Our starting design is a minibinder of 63 residues, modelled with two helices and a short strand lying against a DUF2694 domain-containing protein from Nocardia.

Here is the target: MTHPNATELADYDDFDQDDGYPGDAPAAPDWQSMIYEVVNLDHSVGVACNRDGEVVGLHLTDEARENGDAWLAAEILRIAKLAHLKSRVGLRAEMEYNGARPYTVDAFDLPTEAAYRAIENAELGRTS

And here is the starting design: LRRLFRELAALLSEIFRPMGAPTYDLRAGDESHPPDVQEVTAKRLSSINTLVRAMIAEEKANQ

The binder's first helix rests on a target helix, with F5, L8 and L12 gathered around the target's A73. The binder's strand pairs with a target strand through backbone hydrogen bonds, and its second helix reaches the target's L77, A80 and K81. Every structure and every change in binding we discuss comes from computation, with nothing measured. Residues belong to the binder unless I assign them to the target.

## Variant 1: The strand

We begin with L26E+R27Q, which is far inferior to the start by the score. L26 lies against the target's L58, and R27 forms a salt bridge with the target's E37. The variant cannot be placed reliably. A charge in a hydrophobic spot or the lost salt bridge could be responsible, and we keep the start.

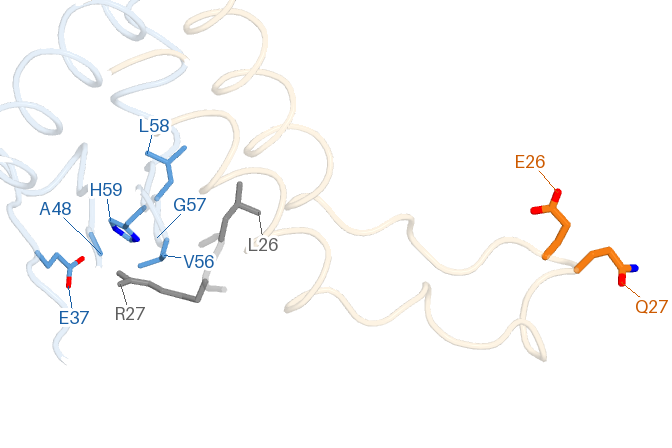
L26E+R27Q overlaid on the earlier pose, with old side chains gray, new ones orange, and target residues, including E37 and L58, blue. Only one of the repeated predictions is pictured each time, with dashes for its possible hydrogen bonds; some don't hold up in repeat predictions, and the text doesn't count them.

## Variant 2: First helix and a loop

F5R+A28P is inferior by the score. F5 covers the target's A73, A74 and L77, whereas arginine only grazes the two alanines. Proline still touches the target's V56 but, having no amide hydrogen, loses the backbone hydrogen bond to it. Either loss could matter.

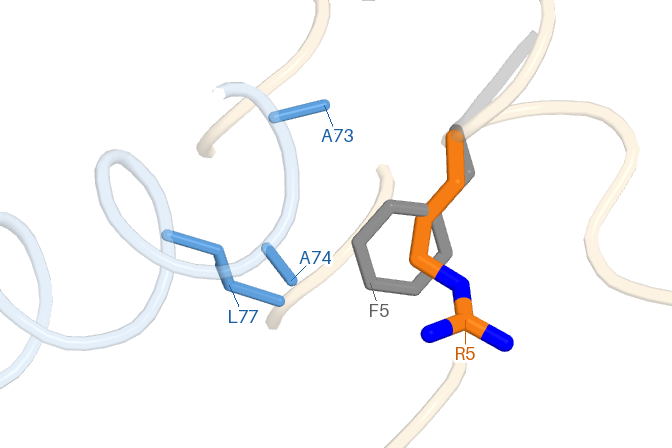
F5R beside the target's A73, A74 and L77.

## Variant 3: Position 48

By the score, I48K is far inferior. I48 only brushes the target's V55 and L58, yet lysine leaves the model without a trustworthy pose. Those contacts explain little; perhaps isoleucine supports the binder's own fold.

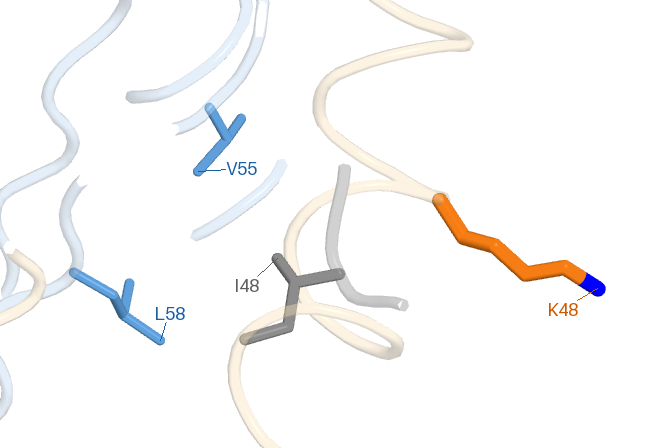
I48K overlaid on the earlier pose, near the target's V55 and L58.

## Variant 4: Positions 5 and 23

F5G+T23L comes out about level with the start. Glycine gives up nearly all the contact of F5, and both position 23 and D25 lose their hold on the target's H59. Why these losses cost so little is unclear. We stay with the start.

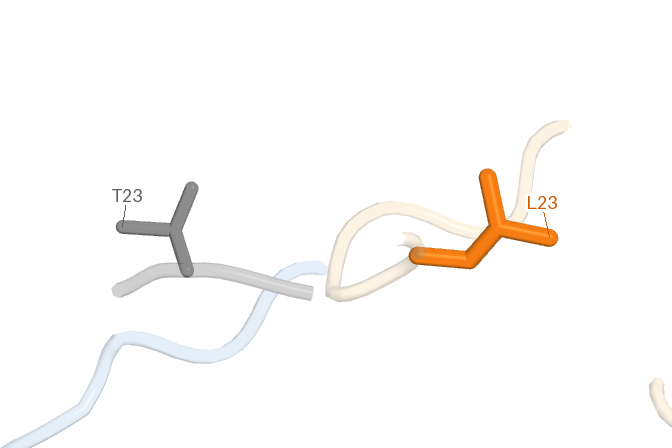
T23L, with the old binder overlaid on the new pose and no target residue near enough to draw.

## Variant 5: The loop before the strand

With P22Y+T23S, the score hardly moves. Tyrosine still bonds through its backbone to the target's D62, while serine only skims the target's H59, where threonine rests. G20 gains a backbone hydrogen bond to the target's R65, without a net benefit.

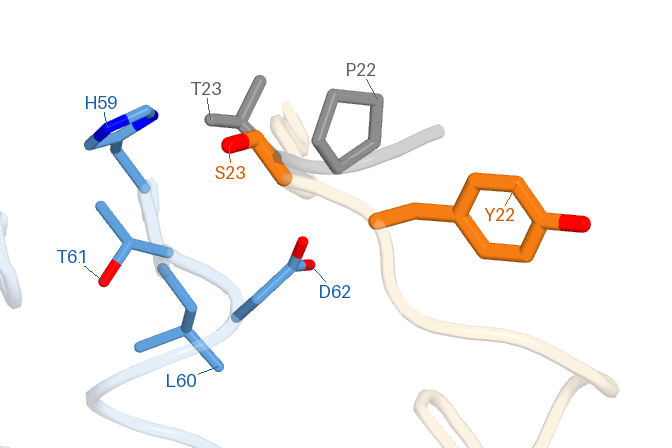
P22Y+T23S beside the target's H59, L60, T61 and D62.

## Variant 6: Acids in the same loop

P22D+T23E scores about the same as the start. Aspartate keeps the backbone bond to the target's D62 but brings like charges together, and glutamate lies against the target's H59 and T61. This loop seems to tolerate quite different side chains.

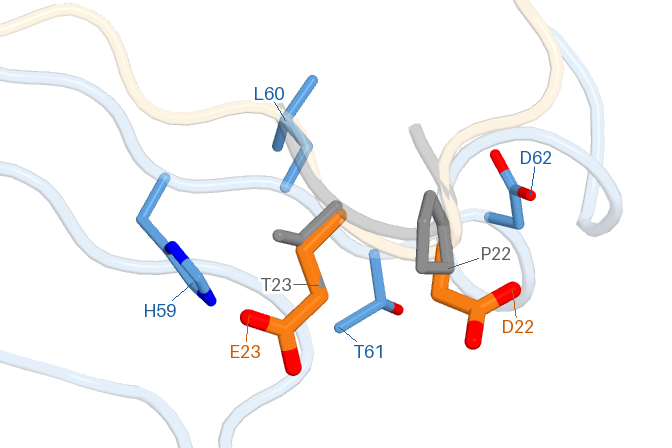
P22D+T23E beside the target's H59, L60, T61 and D62.

## Variant 7: Within the first helix

Next is A9G+L12P, far inferior by the score. A9 meets the target's D69, and L12 nestles among the target's L72, A73 and I76. The variant has no dependable pose. Glycine and proline both tend to destabilize helices, so the helix may suffer along with its packing.

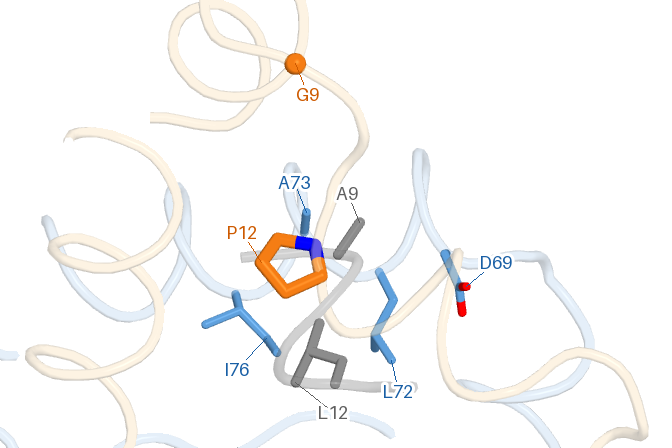
A9G+L12P overlaid on the earlier pose, with the target's D69, L72, A73 and I76.

## Variant 8: Late in the second helix

I56V+E59D proves far inferior by the score. I56 touches the target's K81 and H84, and E59 forms a salt bridge with that lysine. Each mutation removes just one carbon, yet the binder's placement becomes uncertain. Reach may matter here, though we cannot say at which position.

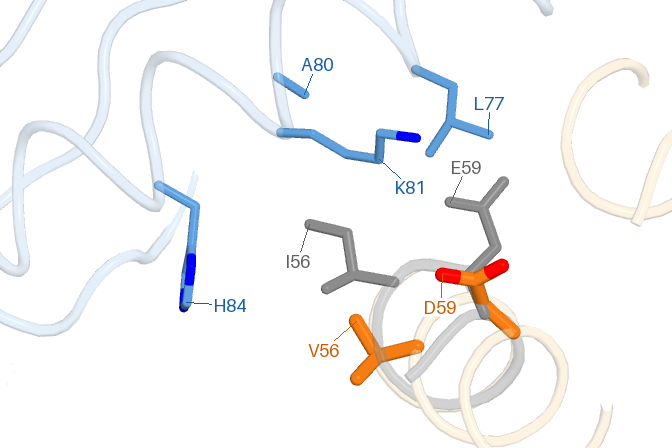
I56V+E59D overlaid on the earlier pose, with the target's L77, A80, K81 and H84.

## Variant 9: Position 33

The single mutation H33P is far inferior by the score. H33 has no lasting contact with the target, so contacts cannot explain why the variant finds no convincing pose. Proline may distort the loop leading to the second helix. The start remains the best design so far.

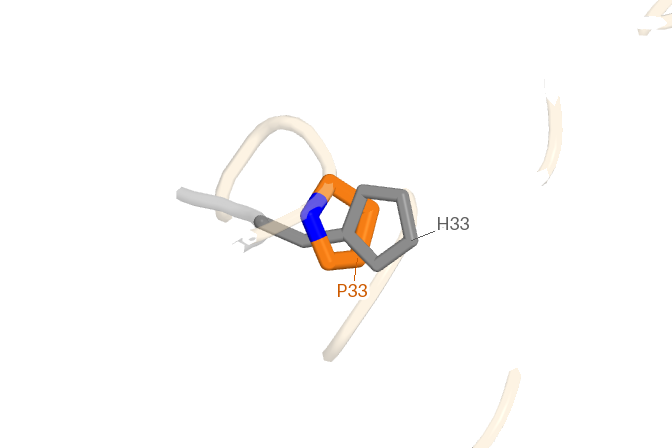
H33P overlaid on the earlier pose, with no target residue near enough to draw.

## Variant 10: Positions 16 and 22

F16L+P22G is superior to the start by the score. Leucine keeps contact with the target's L60 and R65, loses the target's L72, and adds a backbone hydrogen bond to that arginine. Glycine still bonds to the target's D62. Nearby, G20 gains a bond to the target's R65 and Y24 settles against the target's L60, while L26 loses its packing against the target's L58.

A more flexible loop may allow this adjustment, but the mutations come together and neither can claim the gain. We carry both forward.

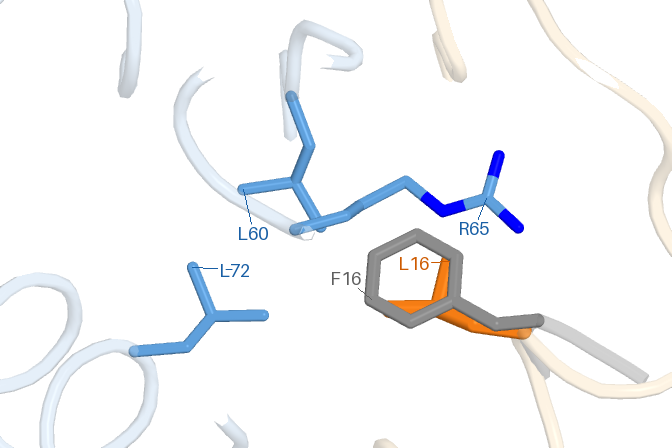
F16L beside the target's L60, R65 and L72.

## Variant 11: Position 26

Adding L26I gives a design that is superior by the score. Both residues make the same backbone bond with the target's L58, so the contacts offer no explanation. Isoleucine branches at its beta carbon and favors strands, which may steady the pairing. This becomes the best design so far.

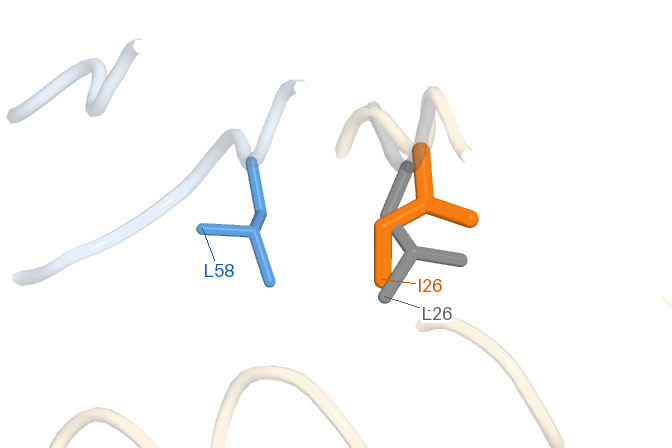
L26I beside the target's L58.

## Variant 12: Both helices

By the score, F5L+I56R is superior. Leucine retains the target's A73 and A74 but drops the target's A70, which F5 touches in the preceding design. I56 there meets only the target's K81, whereas arginine also reaches the target's H84, plausibly through its length. Meanwhile, L16 loses contact with the target's L60. We cannot divide the credit, and both mutations join the best design so far.

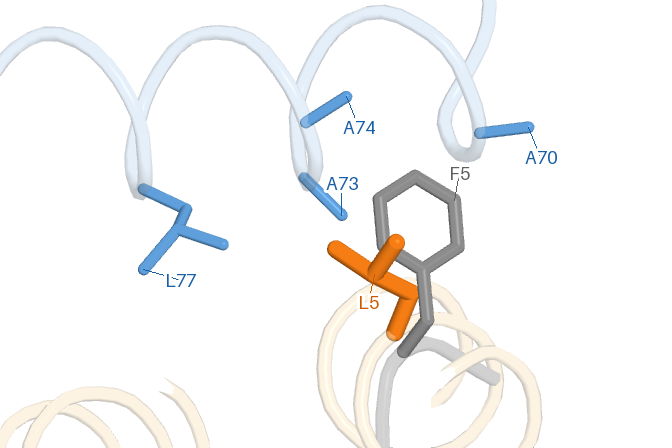
F5L beside the target's A70, A73, A74 and L77.

## Variant 13: Position 16

L16F leaves the score essentially unchanged. The ring regains the target's L60 and L72, but S13 loses its hydrogen bond to the target's D69, so the effects may cancel. This hints that P22G matters more in variant 10, although the background differs. We keep leucine.

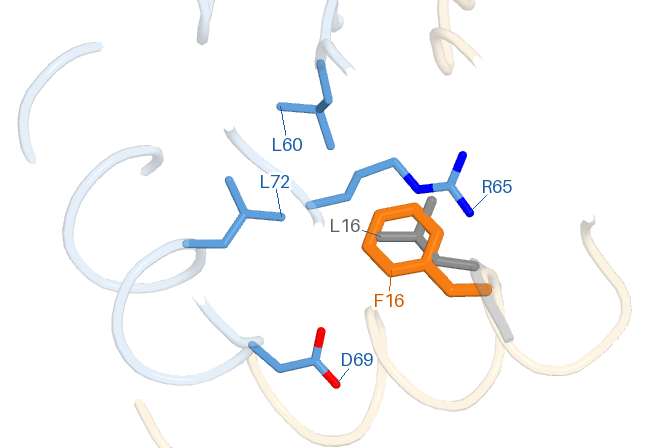
L16F beside the target's L60, R65, D69 and L72.

## Variant 14: Positions 16 and 26

L16F+I26L is far inferior to the best design so far by the score. Phenylalanine makes much the same trade as before. Position 26 keeps its backbone bond, but Y24 loses contact with the target's L58. Since L16F alone changes little, the comparison points to I26L, at least alongside F16.

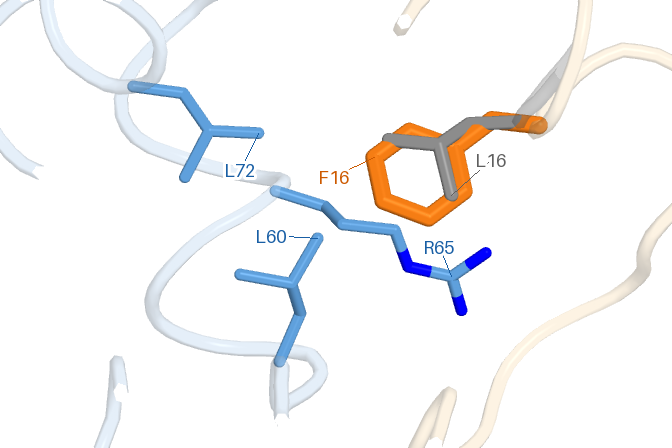
L16F beside the target's L60, R65 and L72.

## Variant 15: Positions 26 and 56

The pair I26L+R56I is inferior by the score. Both positions keep their target partners, yet Y24 loses its packing against the target's L58, as D25 does against the target's H59. New hydrogen bonds from R53 to the target's backbone apparently do not compensate. Leucine may again unsettle the strand, though R56I could contribute. We take neither.

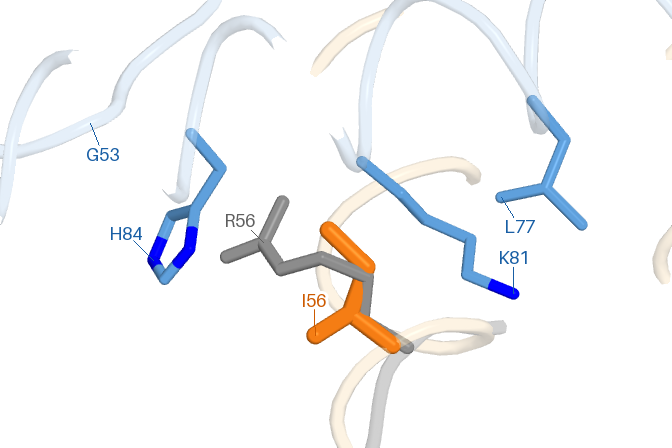
R56I with the target's G53, L77, K81 and H84.

## Variant 16: Positions 20 and 26

G20I+I26V roughly ties with the best design so far. Position 20 loses its bond to the target's R65, while L16 regains the target's L60 and R56 adds a hydrogen bond to the target's H84. Valine preserves the backbone bond to the target's L58 and is also beta-branched, which fits our reading of the strand. Neither mutation is carried forward.

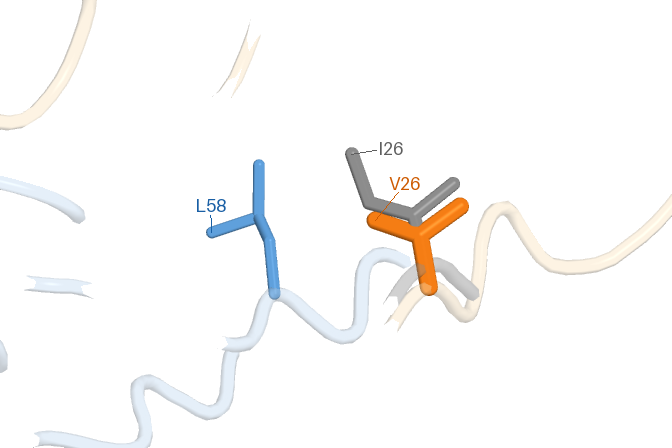
I26V beside the target's L58.

## What this target wants

The overall best is variant 12, carrying F5L+F16L+P22G+L26I+I56R. It is far superior to the start by the score, and its interface is predicted with confidence.

Here is its sequence: LRRLLRELAALLSEILRPMGAGTYDIRAGDESHPPDVQEVTAKRLSSINTLVRAMRAEEKANQ

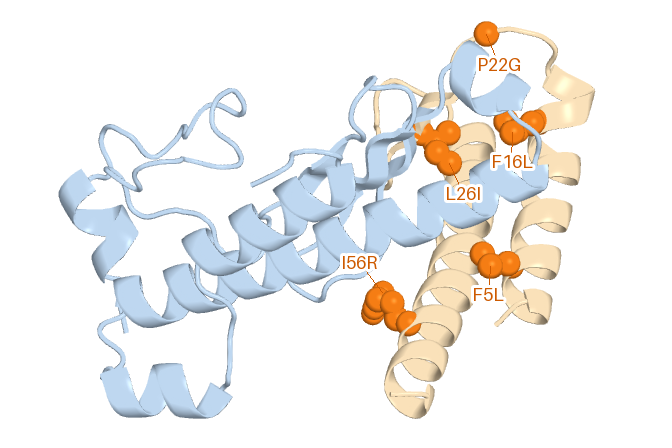
The final complex, with the target pale blue, the binder pale orange, and side chains that differ from the start as orange spheres.

The predictions favor backbone pairing from Y24, I26 and A28 to the target's L60, L58 and V56, with R27 opposite the target's E37. The clearest preference is isoleucine over leucine at position 26, and valine appears acceptable. The preceding loop is tolerant, with glycine at position 22 possibly helpful.

On the first helix, the favored design sets hydrophobic L5, L8 and L12 around the target's A73, although position 5 tolerates glycine in one pairing. Position 16 takes leucine or phenylalanine. On the second helix, V52 and M55 cover the target's A80 and L77, and the predictions favor long side chains near the target's K81 and H84: arginine at 56 and glutamate at 59, each tested only in paired mutations.

They disfavor lysine at position 48 and proline at 33, even though the original residues make little or no contact with the target. With less certainty about the individual mutations, they also warn against putting glycine and proline in the middle of the first helix, combining arginine at 5 with proline at 28, shortening 56 and 59 together, and charging position 26 while removing the neighboring salt bridge.